Q: The target is a DUF722 domain-containing protein: MYELSNRDLDGIDIELGRYRTIANKIYLRRQELIHNKKHGNETYIRSQGKKVSSPTEDTIIRIEEDLTLRYLEGFKLIVDTLMENLIDTDLVIFKMRFLEAGVTWEDVAEKLSKSTRYINSRRKVIAKRFIELKGY

The starting binder is a nanobody, numbered sequentially along its chain: QVQLQESGGGLVQPGGSLRLSCAASGFTIRLSQMSWVRQAPGEGREWVSSITGISGDTYYADSVKGRFTIARDNVKNTLYLLMDSLKSDDTAVYYCAKRSFDSETLDIRDYWGQGTQVTVSS

Co-folded model of the target and the binder:
Amino acid sequence: MYELSNRDLDGIDIELGRYRTIANKIYLRRQELIHNKKHGNETYIRSQGKKVSSPTEDTIIRIEEDLTLRYLEGFKLIVDTLMENLIDTDLVIFKMRFLEAGVTWEDVAEKLSKSTRYINSRRKVIAKRFIELKGY
Amino acid sequence: QVQLQESGGGLVQPGGSLRLSCAASGFTIRLSQMSWVRQAPGEGREWVSSITGISGDTYYADSVKGRFTIARDNVKNTLYLLMDSLKSDDTAVYYCAKRSFDSETLDIRDYWGQGTQVTVSS
């Protein structure tokens, strides 16, 4: 696991780009689970002698068991951990590139008054750290 | 809950050695960027050394390079600072710090221990 191709780096950029919207996606998924669209067959269930758990308890269980939500939260945790493990200069680069909409690697180089070669070397370090965290 | 407890400080003569320890709980030091920071009386905090999570790469301030060694024991979940060739300028309270990302503010927020006093005097 050493040299990342340009295709590998582009794929990692796409993946990391999802972080900017991840909090909103988590929020929206939670709202979907809270507003469960299953209609109450409450009367039918009662006539069969079975008890339905409380709406609050059912909502908690749906949230805890939801695989989509677990995936989204897992991704967010990985990227949060990535940022905790970047040196300060790489963290500035990361935040500029991925936490702001529409910022390219060329924009980052220009704003920091650095060469594109320098920024690309840091891009590779960031990508490597991300891969290491995913495999862990 | 993140907890950090430094120990191993004390009074030592110039040229002496000390080993500081930082017992960590509530997180795994192997996955965390950990640092030593010191503060002399009447001065701001000065970064001393860091070790990155996962890869374990080490970094040192120029003032301590070659004299101090940061290390960790992932089994004991403990961070160390091995200090050799101590000088009077090394007199300070030494803090252990854990780097954390606060996803609400989108910024870094460090956790700190209470510190351990190192005094270098003849």

A: All structures and changes in binding described here are predicted, not measured.

Q: What does S55A do in the binder's CDR2?

A: The starting design has no reliable pose, so Ser55's contacts are unknown. The ranking is essentially unchanged, and the mutation is not kept. Ala55 makes no consistent contact with the target.

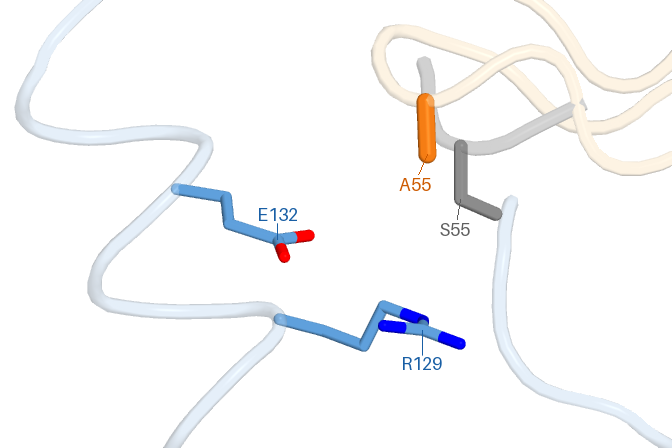
S55A beside target Arg129 and Glu132, with the old side chain gray, the new one orange and target residues blue. The close-ups each come from a single predicted structure, whose polar contacts are dashed; the description keeps to bonds found in a majority of the models.

Q: What about Q33A in CDR1 together with D107G in CDR3?

A: Neither original residue has known partners. This design ranks lower than the start. Its pose is also uncertain, and the two mutations' effects cannot be separated.

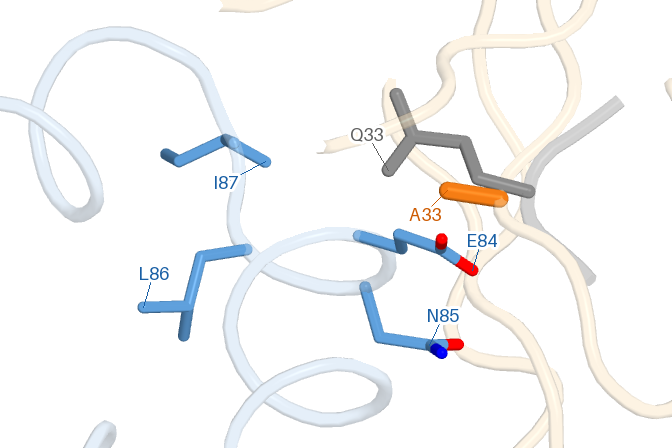
Q33A near target Glu84, Asn85, Leu86 and Ile87.

Q: And F101A in CDR3?

A: Phe101 cannot be placed reliably either. With alanine, the modelled interaction gets weaker. No clear pose emerges, so lost hydrophobic surface is only a possible explanation.

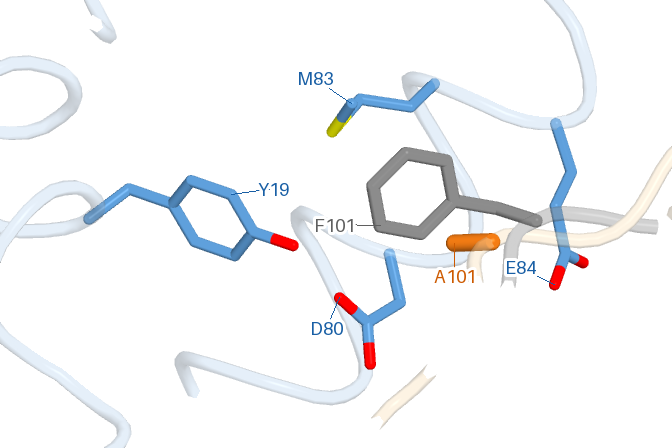
F101A with target Tyr19, Asp80, Met83 and Glu84.

Q: How does T52I in CDR2 fare alongside S100V in CDR3?

A: Both replace small polar residues whose contacts are unresolved. The design ranks higher and becomes the best design so far. It now has a defined pose, with Ile52 against target Asn85 and Val100 grazing target Glu84. Added nonpolar surface may help seat the loops, though neither mutation can be credited alone.

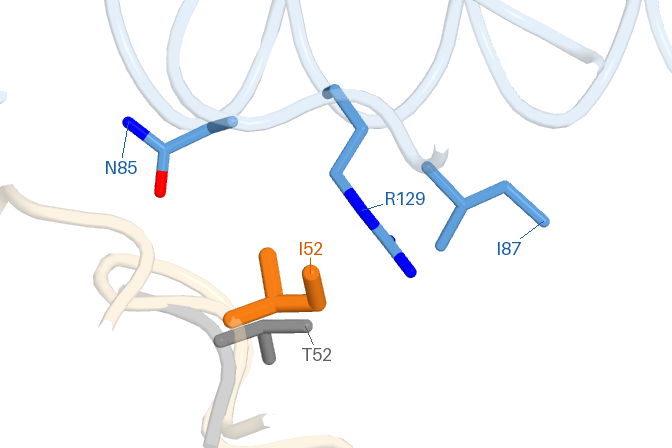
T52I beside target Asn85, Ile87 and Arg129.

Q: With those carried forward, what does R99Q do?

A: Arg99 in CDR3 rests against target Glu84, hydrogen-bonds to the backbone of Leu86 and forms a salt bridge with Asp88. Glutamine ranks far lower, and the pose becomes uncertain. A shorter, neutral side chain cannot supply that charge pair, which probably explains the drop.

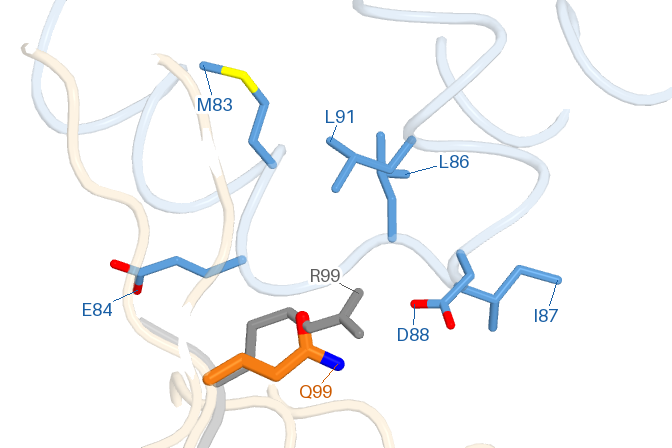
R99Q with target Glu84, Leu86, Asp88 and their neighbours.

Q: What happens with F101N?

A: Here Phe101 lies against Asp80, Met83 and Glu84 on a target helix, with a backbone hydrogen bond to Glu84. The modelled interaction gets much weaker. There is no dependable pose, but asparagine is probably too small and polar to cover methionine and the carbon portions of the acidic side chains.

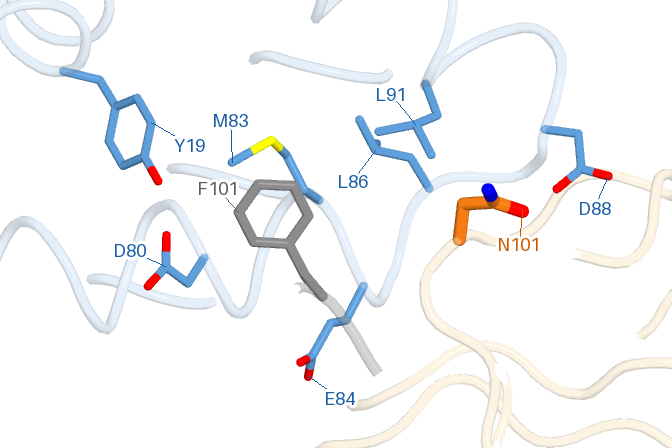
F101N laid onto the earlier design's pose, near target Asp80, Met83 and Glu84.

Q: And L31Y with Q33N, both in CDR1?

A: Leu31 touches target Tyr136 and has a backbone hydrogen bond to Asn85, while binder Gln33 hydrogen-bonds to the target backbone at Glu84 and Leu86. The pair ranks far lower and leaves the pose unresolved. Asparagine may fall short of that backbone, tyrosine may be too bulky, or both.

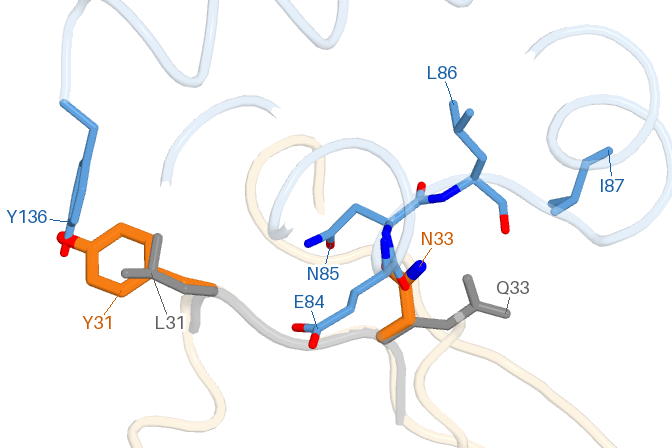
L31Y and Q33N laid onto the earlier design's pose, near target Glu84, Asn85, Leu86 and Tyr136.

Q: What does S103Q change?

A: Ser103 in CDR3 hydrogen-bonds to target Lys76. Glutamine weakens the modelled interaction, and its contacts cannot be assigned. Perhaps the longer side chain puts its polar group in a less useful place.

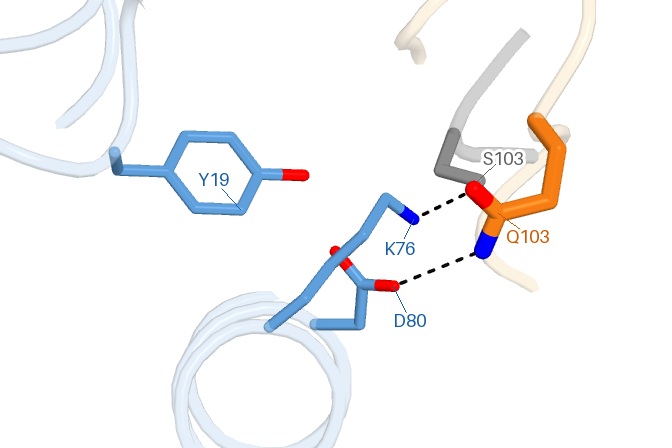
S103Q near target Tyr19, Lys76 and Asp80.

Q: How about L106F, further along CDR3?

A: Leu106 makes a backbone hydrogen bond to target Lys95. The design ranks lower. Phe106 keeps that bond and touches target Leu99, but binder Asp107 loses its salt bridge with Lys95. The ring may shift the loop unfavourably.

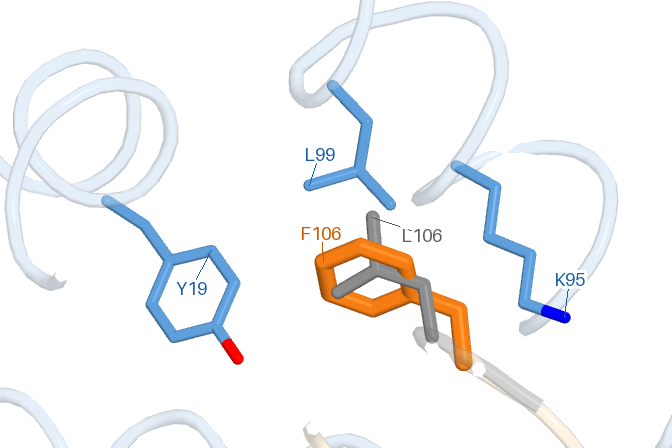
L106F with target Tyr19, Lys95 and Leu99.

Q: What does F101L do?

A: It replaces the ring lying against target Asp80, Met83 and Glu84. The modelled interaction gets stronger, making this the best design so far. Leu101 keeps those contacts and the backbone bond to Glu84. Binder Ser103 now bonds to target Lys76 through backbone, while binder Ile54 leaves target Leu133 and binder Asp107 loses its bridge to Lys95, so that bridge seems dispensable. The contacts do not explain the gain, though leucine may fit the helix more comfortably while staying hydrophobic.

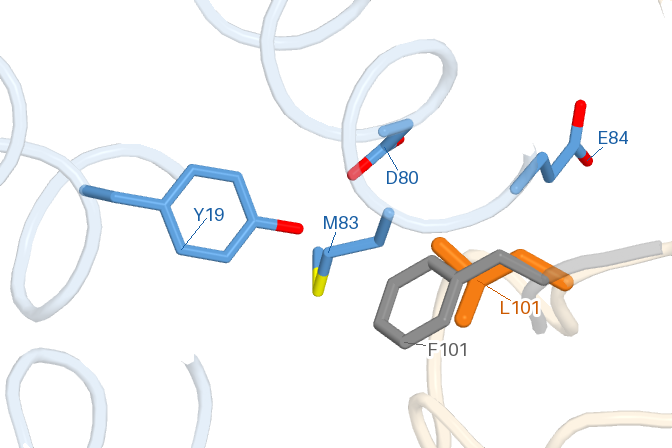
F101L beside target Tyr19, Asp80, Met83 and Glu84.

Q: With Leu101 kept, how does Q33K fare?

A: Gln33 hydrogen-bonds to the backbone of target Glu84 and Leu86, and meets Asn85 through packing and a backbone bond. Lysine ranks far lower. It retains the Asn85 contacts but loses the other bonds, probably because it cannot both donate and accept hydrogen bonds as an amide can. Binder Ile52 also leaves target Arg129, although Ile54 regains target Leu133.

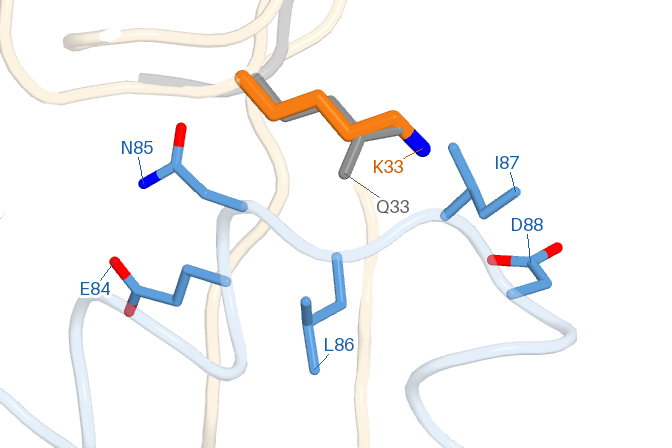
Q33K along target residues Glu84 to Asp88.

Q: And R99N?

A: Arg99 contacts target Glu84 and pairs with Asp88. Asparagine makes the modelled interaction much weaker, with no settled pose. As with glutamine, lost charge and reach are the likely causes.

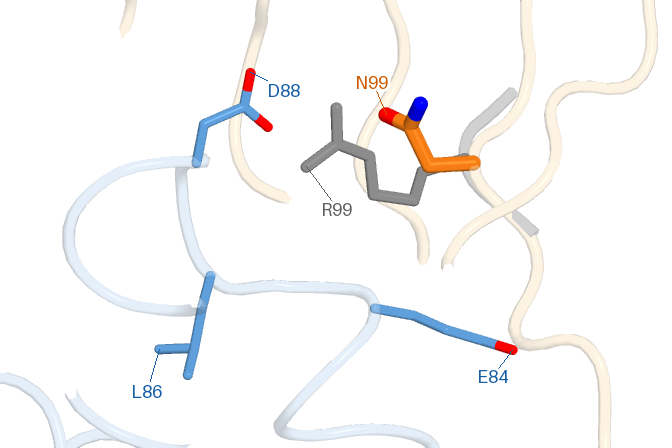
R99N near target Glu84, Leu86 and Asp88.

Q: What happens with L106E?

A: In the best design so far, Leu106 sits against target Tyr19 and Leu99 and has its backbone bond to Lys95. This design ranks far lower. Glu106 keeps the Lys95 and Leu99 contacts but loses Tyr19, and binder Ser103 loses its bond to target Lys76. A charged group probably suits this hydrophobic patch poorly.

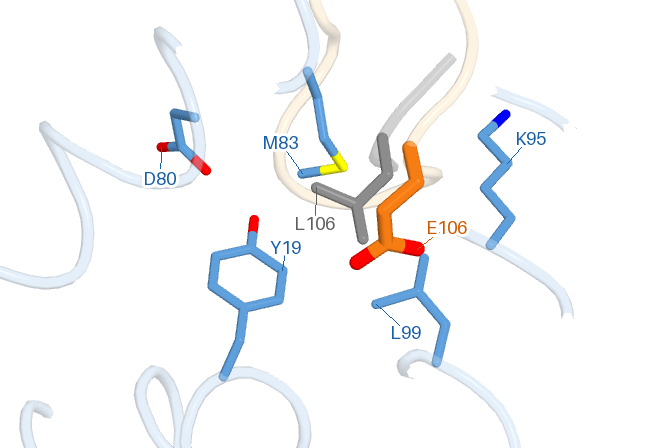
L106E with target Tyr19, Lys95, Leu99 and nearby residues.

Q: What about G53D in CDR2?

A: Gly53 forms a backbone hydrogen bond with target Asn85. The modelled interaction weakens sharply, and the binder can no longer be placed reliably. There may be little room for a side chain, or the loop may need glycine's flexibility.

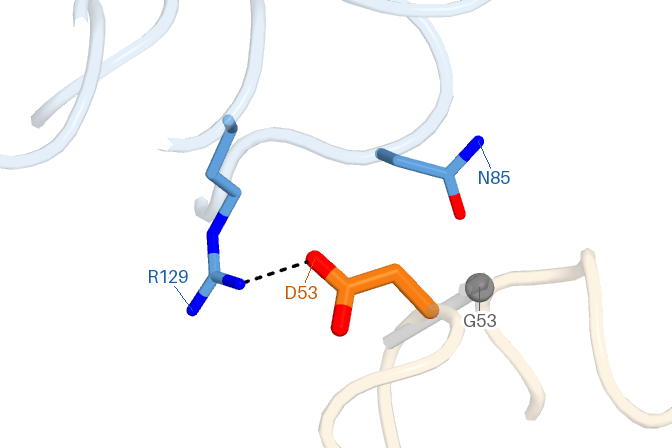
G53D beside target Asn85 and Arg129.

Q: How does Q33S compare?

A: Gln33 contacts target Asn85 and bonds to the backbone on either side of it. Serine ranks far lower and gives no trustworthy pose. Although polar, it is probably too short to span those backbone groups.

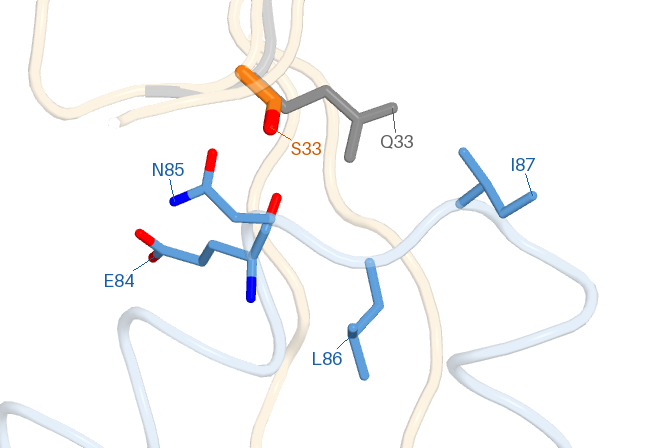
Q33S laid onto the earlier design's pose, along target Glu84 to Ile87.

Q: What does S55A do in the best design so far?

A: Ser55 only brushes target Arg129 and Glu132. Alanine ranks higher here and is kept. Ala55 itself just skims Glu132, but binder Ile54 regains target Leu133 and binder Lys98 gains a salt bridge with target Glu84, while binder Arg30 leaves target Tyr136. The benefit looks indirect and may require an already seated binder, which would explain why the same mutation makes no difference in the starting design.

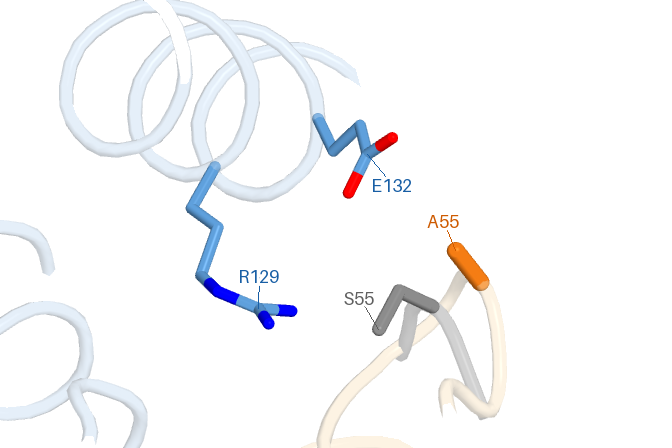
S55A near target Arg129 and Glu132.

Q: With Ala55 in place, what does G53Y do?

A: Gly53 still has its backbone bond to target Asn85. With tyrosine, the modelled interaction gets much weaker. Tyr53 keeps that bond, adds one to the Asn85 backbone and presses against Asn85 and Arg129. However, binder Ile52 loses both of those partners, and Ile54 loses target Glu132. The ring seems to displace its neighbours, which, together with G53D, suggests that this position has little room.

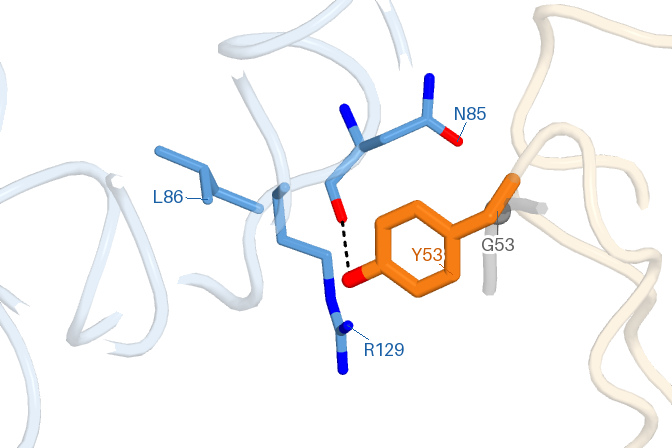
G53Y with target Asn85, Leu86 and Arg129.

Q: Which design is best overall?

A: The one carrying T52I, S55A, S100V and F101L, which ranks far higher than the start and has a confidently predicted interface: QVQLQESGGGLVQPGGSLRLSCAASGFTIRLSQMSWVRQAPGEGREWVSSIIGIAGDTYYADSVKGRFTIARDNVKNTLYLLMDSLKSDDTAVYYCAKRVLDSETLDIRDYWGQGTQVTVSS

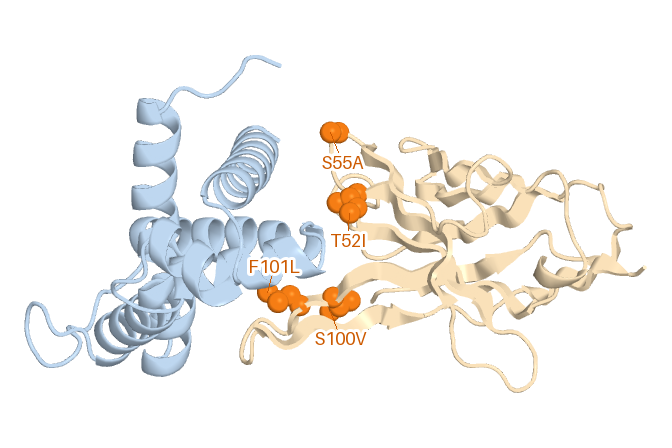
The final complex, with the target pale blue, the binder pale orange and side chains that differ from the start as orange spheres.

Q: What does this target want from a binder?

A: The predictions favor a close polar fit around target Glu84 to Asp88. Binder Gln33 supplies an amide long enough to reach the target backbone, Gly53 allows a close approach to Asn85, and the positive Lys98 and Arg99 pair with target Glu84 and Asp88, respectively.

Around that centre, they favor aliphatic side chains: binder Leu101 against target Met83 and its neighbours, Leu106 against Tyr19, and Ile52, whose benefit is seen only together with Val100, against Asn85 and Arg129. Small residues suit binder positions 55 and 103, alanine and serine respectively. Binder Ile54 on target Leu133, Asp57 paired with Arg129, Tyr59 on Ile87 and Ile108 on Leu91 extend the interface, though no mutation tests them.

The predictions argue against replacing binder Gln33 or Gly53, neutralizing Arg99, putting small or polar residues at 101, or placing an acid at 106. Leucine outranks phenylalanine at both 101 and 106, so fit appears to matter more than bulk.